# Reshaping an antibody against the CHD3 chromo domain

Our target is the chromo domain of Drosophila melanogaster chromodomain-helicase-DNA-binding protein 3: GKAEKILSWRWALDRSVELRTSKGEKRREYFIKWHGMSYWHCEWIPEGQMLLHHASMVASFQRRSDMEEPSLE

We start from this antibody Fv, each chain numbered sequentially, with heavy and light residues marked H: and L: and target residues left unprefixed: VH: QVQLVQSGAEVKKPGASVKVSCKGSGYTLTNSFIHWVRQAPGQRLEWIGEIFTADGETKYNQKFKGRVTLTVDISASTAYMELSSLRSEDTAVYYCARRDFERGIRGLAIWGQGTLVTVSS VL: DVVMTQSPLSLPVTPGEPASISCRSSQSLLDSNGNNYLNWYLQKPGQSPQLLIYGASNRASGVPDRFSGSGSGTDFTLKISRVEAEDVGVYYCMQVLQYPPTFGQGTKVEIK

Every structure and binding effect we discuss is predicted by computation, not measured.

## Design 1

We begin with H:T28S/H:R99I/H:R106P/L:Y99F. H:T28 grazes E73. The other three rest against W40 and hydrogen-bond to the backbone of Y39 or W40.

Set against the starting antibody, predicted affinity comes out behind. No reliable pose emerges, but the new side chains cannot make those hydrogen bonds, which may explain the loss.

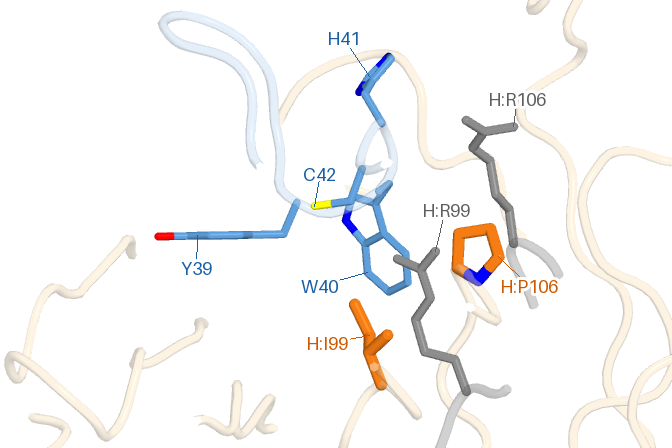
H:R99I/H:R106P near Y39 and W40, with old side chains gray, new ones orange and target residues blue. These views use one predicted model apiece and draw its polar contacts as dashes; the text follows the consensus of the predictions, so the two can differ.

## Design 2

Next is H:H35L/H:R99Q/H:F101I. H:H35 and H:R99 touch W40, while H:F101 lies against F31 and W44.

Computed binding is essentially unaltered, so the start remains the current lead. The pose is too uncertain to tell us why.

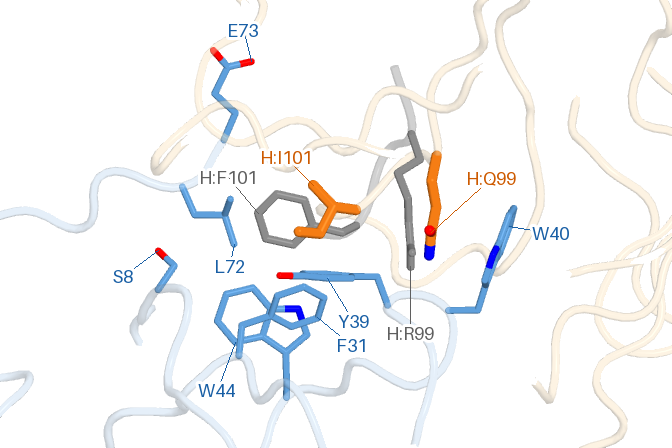
H:F101I/H:R99Q with F31, Y39, W40 and W44.

## Design 3

Now consider H:E57D/H:R99H/H:F101L. This changes the same CDR-H3 contacts with the target's aromatics, plus H:E57, which salt-bridges K5 and touches Y39.

The predicted verdict on binding: steady, and the current lead stays. In a shifted pose, H:D57 still pairs with K5, H:H99 meets W40, and H:L101 contacts F31, W40 and C42. Leucine may supply enough hydrophobic surface to replace the ring.

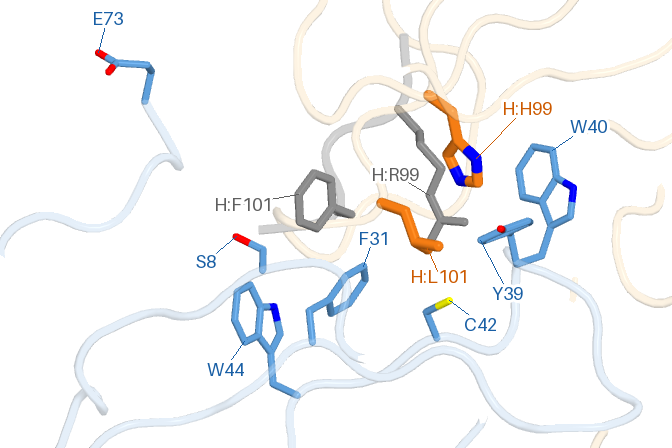
H:F101L/H:R99H with F31, W40 and C42.

## Design 4

H:R98K/H:R99W/H:D100H/H:F101L rewrites a stretch of CDR-H3. H:R98 salt-bridges E73, H:D100 grazes it, and the other two contact the aromatic patch.

These swaps render the modelled antibody less potent at binding. Without a dependable pose, we cannot single out a cause.

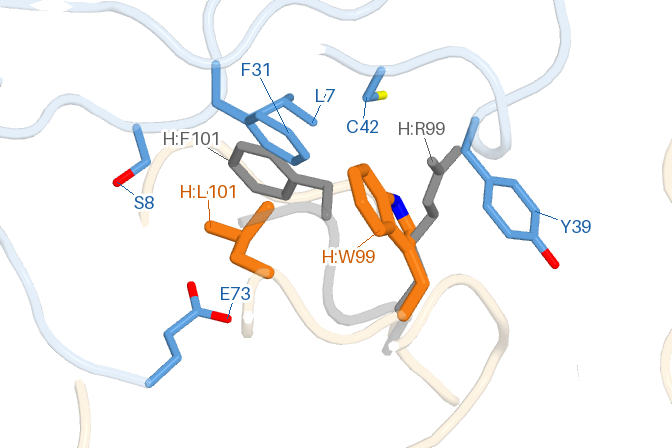
H:F101L/H:R99W near F31 and Y39, with the old binder overlaid on the new pose.

## Design 5

What about H:T30K/H:D55G/H:E102K? H:T30 hardly reaches E73, and H:D55 salt-bridges K5. H:E102 touches L72 and bonds to R10 through its own backbone.

Predicted affinity comes out even with the current lead, which we keep. The salt bridge from H:D55 disappears, while H:K30 meets S71 and H:K102 meets L13, retaining the R10 bond. Gains and losses may cancel.

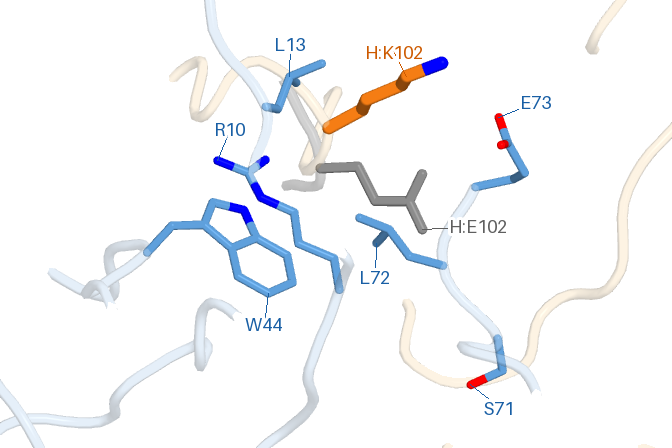
H:E102K with R10, L13 and L72.

## Design 6

H:R99P/H:R106A/L:Y99F returns to the side chains that surround W40 and hydrogen-bond to the target's backbone there.

The computation gives weaker binding. There is no trustworthy pose, though removing these hydrogen-bond donors together is again a plausible cost.

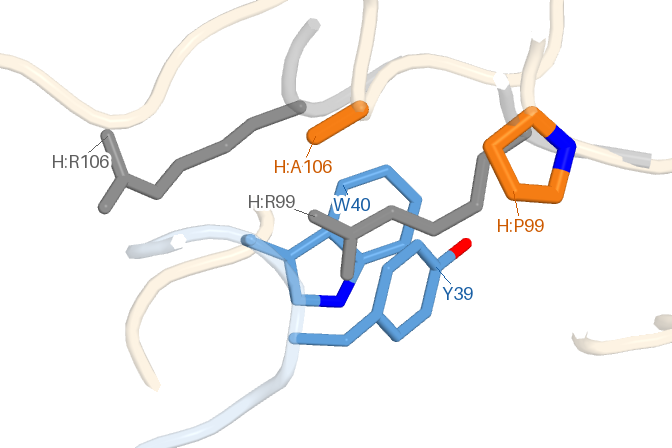
H:R106A/H:R99P near Y39 and W40, with the old binder overlaid on the new pose.

## Design 7

Take H:R99N/H:D100E/H:E102G/L:Y99D. H:R99 and L:Y99 engage Y39 and W40, H:D100 skims E73, and H:E102 contacts R10 and L72.

Our predicted binding verdict: slightly worsened. The antibody cannot be placed with confidence, so the reason stays open.

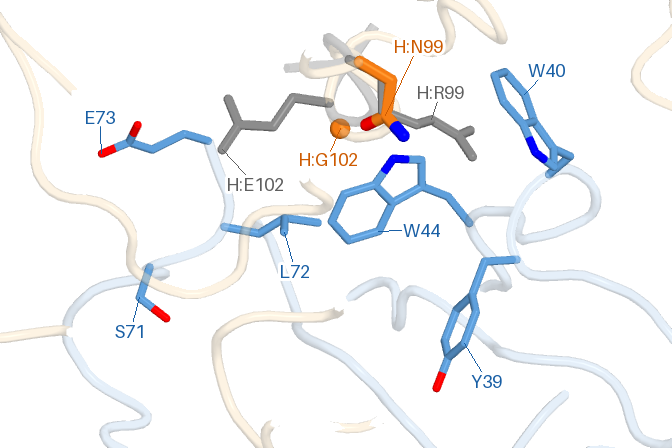
H:E102G/H:R99N with Y39, W40 and L72.

## Design 8

Here is a single swap, L:P101D, at a CDR-L3 proline that only brushes W40.

It leaves the antibody neither more nor less potent in predicted binding, and is not kept. Aspartate touches and hydrogen-bonds to W40, but L:Y37 and L:Y99 lose their packing there, suggesting an even trade.

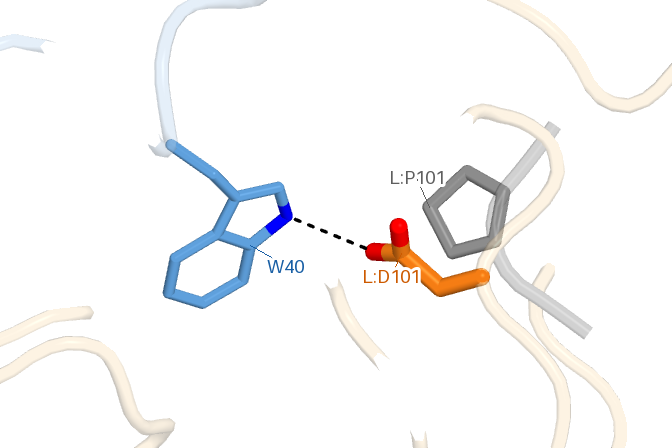
L:P101D beside W40.

## Design 9

H:R99M/H:E102F/H:R106I exchanges charges for hydrophobic groups. The arginines hold the Y39–W40 backbone, and the glutamate leans on L72.

Against the current lead, still our starting antibody, computed affinity comes out slightly behind. Lost hydrogen bonds could contribute, but the pose is unresolved.

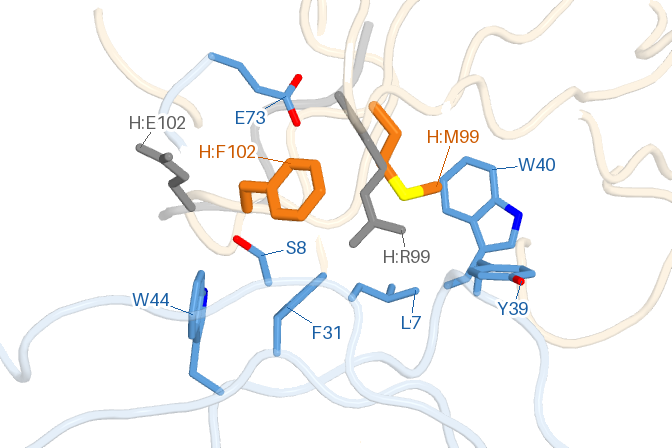
H:E102F/H:R99M with F31, Y39, W40 and W44.

## Design 10

Next comes H:F52Y/H:E102G/L:V96I/L:L97E. H:F52 rests on the target's L7, and H:E102 contacts R10 and L72. In CDR-L3, L:V96 touches W40, while L:L97 skims S38 and H41.

Computed for these swaps: tighter binding, making this the current lead. H:Y52 and L:I96 keep their partners, H:G102 makes little contact, and L:E97 gains a hydrogen bond to H41. Glutamate plausibly suits that polar histidine better than leucine does, although its contribution is not isolated.

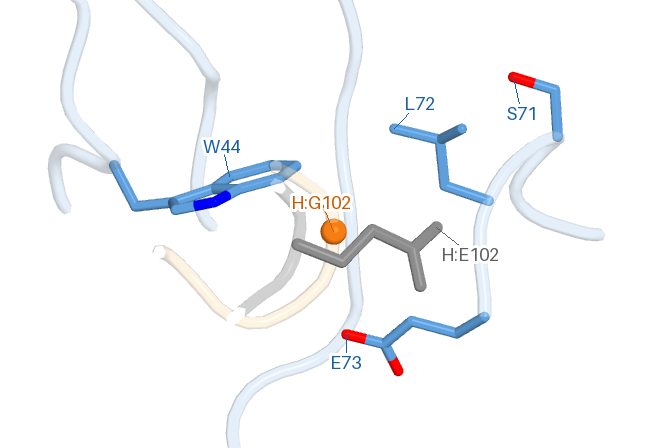
H:E102G with W44, S71, L72 and E73.

## Design 11

On that background we try H:E57D/H:R99N/L:Y99E. H:E57 engages K5 and Y39, H:R99 bonds to the Y39–W40 backbone, and L:Y99 covers S38 and W40.

The modelled verdict on binding: improved, and these swaps carry forward. H:D57 keeps its hydrogen bond to Y39, H:N99 scarcely reaches W40, and L:E99 retains S38. Elsewhere, H:E50 meets Y39, L:M94 meets W40, and the L:E97 backbone bonds to H41. Perhaps smaller side chains let their neighbors settle closer. Evidently H:R99 is dispensable in this setting.

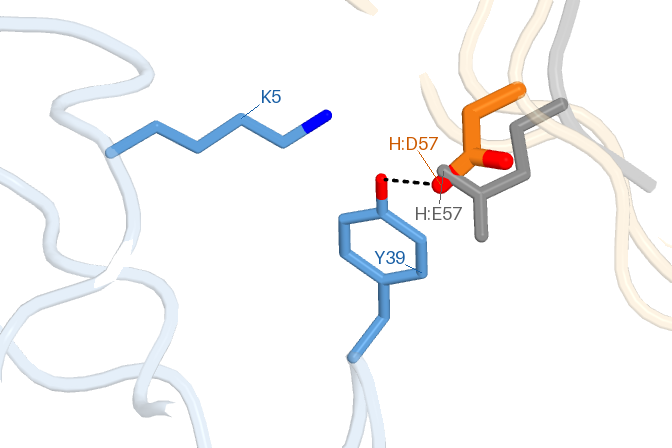
H:E57D with K5 and Y39.

## Design 12

H:D100E lengthens a CDR-H3 side chain that just grazes E73.

The swap renders the antibody slightly more potent in predicted binding, and joins the current lead. Glutamate still hardly touches E73. However, H:F101 gains W40 and H:G102 forms a backbone-to-backbone hydrogen bond with E73, while L:M94 leaves W40. The benefit is probably indirect, through an adjustment of the loop.

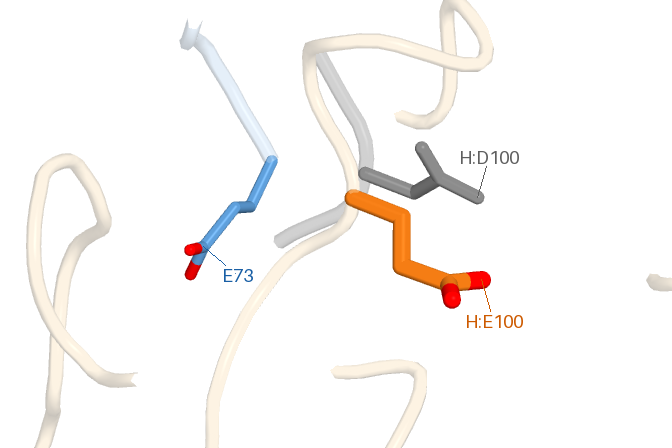
H:D100E near E73.

## Design 13

Now take H:N99V/H:R106K/L:N33F. H:N99 brushes W40, H:R106 hydrogen-bonds to the backbone of W40 and C42, and L:N33 skims E43.

Predicted affinity comes out far behind the current lead. H:V99 rests on W40 and L:F33 stays peripheral, but H:K106 finds no stable contact, and H:N31 loses its bond to S71. The likeliest cost is the arginine: lysine keeps the charge but lacks its broad, hydrogen-bonding guanidinium group.

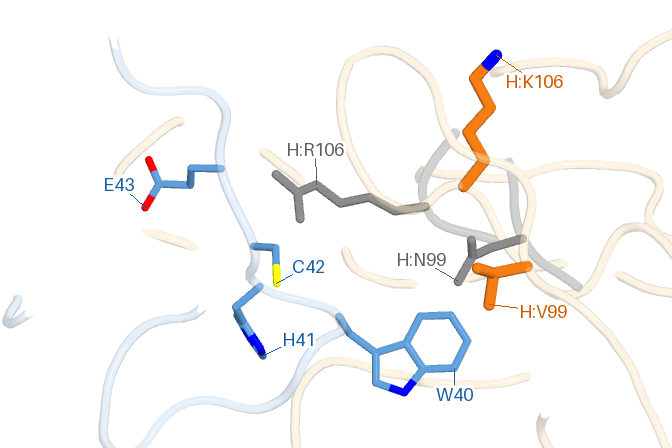
H:R106K/H:N99V with W40, H41, C42 and E43.

## Design 14

Consider H:F33L/L:Y37N/L:I96W. H:F33 lies against the target's L7 and Y39, L:Y37 against H41, and L:I96 against W40.

Computed binding is weaker, so the current lead stands. L:W96 reaches both W40 and H41, but H:L33 keeps only Y39, L:N37 nearly loses H41, and H:F101 leaves W40. Added bulk at one position apparently fails to offset aromatic rings removed elsewhere.

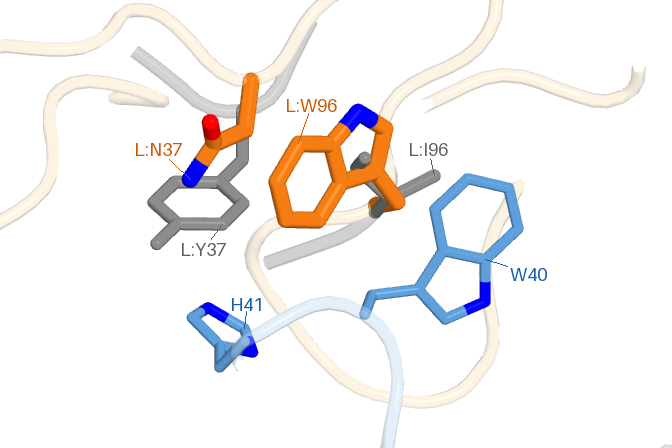
L:I96W/L:Y37N with W40 and H41.

## What this target wants

Our best is design 12, carrying H:F52Y/H:E57D/H:R99N/H:D100E/H:E102G and L:V96I/L:L97E/L:Y99E. It is predicted to bind far better than the start, with moderate confidence in the interface.

Here is its sequence: VH: QVQLVQSGAEVKKPGASVKVSCKGSGYTLTNSFIHWVRQAPGQRLEWIGEIYTADGDTKYNQKFKGRVTLTVDISASTAYMELSSLRSEDTAVYYCARNEFGRGIRGLAIWGQGTLVTVSS VL: DVVMTQSPLSLPVTPGEPASISCRSSQSLLDSNGNNYLNWYLQKPGQSPQLLIYGASNRASGVPDRFSGSGSGTDFTLKISRVEAEDVGVYYCMQIEQEPPTFGQGTKVEIK

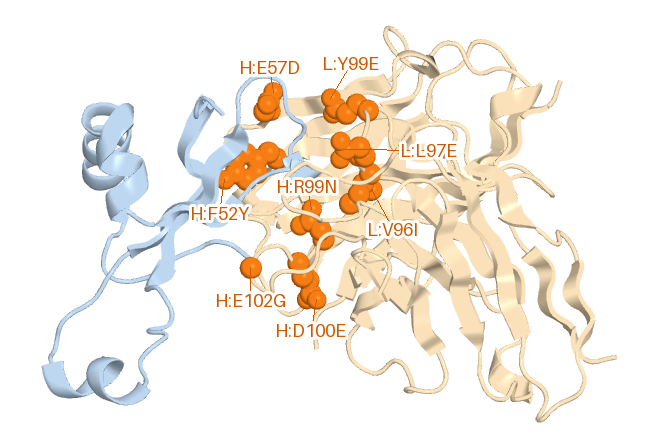
The final complex, target pale blue and binder pale orange, with side chains that differ from the start as orange spheres.

The predictions favor enclosing the target's helical Y39–W40–H41 patch. Aromatic H:F33, H:Y52 and H:F101 meet Y39, while H:H35, H:L108 and L:I96 help cradle W40. H41 takes a ring at L:Y37 and a hydrogen-bonding partner at L:E97.

Polar contacts surround this core. H:R106 holds the target's backbone, acidic H:D55 and H:D57 face K5, and the backbones of H:N31 and H:G102 bond to E73. The models also favor glutamate at H:100 and, in combination with H:D57, smaller polar residues at H:99 and L:99.

Above all, the predictions argue against replacing H:R106, since every design doing so falls behind, and they caution against shrinking H:F33 and L:Y37 while enlarging L:I96. Most swaps come in groups, so these preferences remain inferences.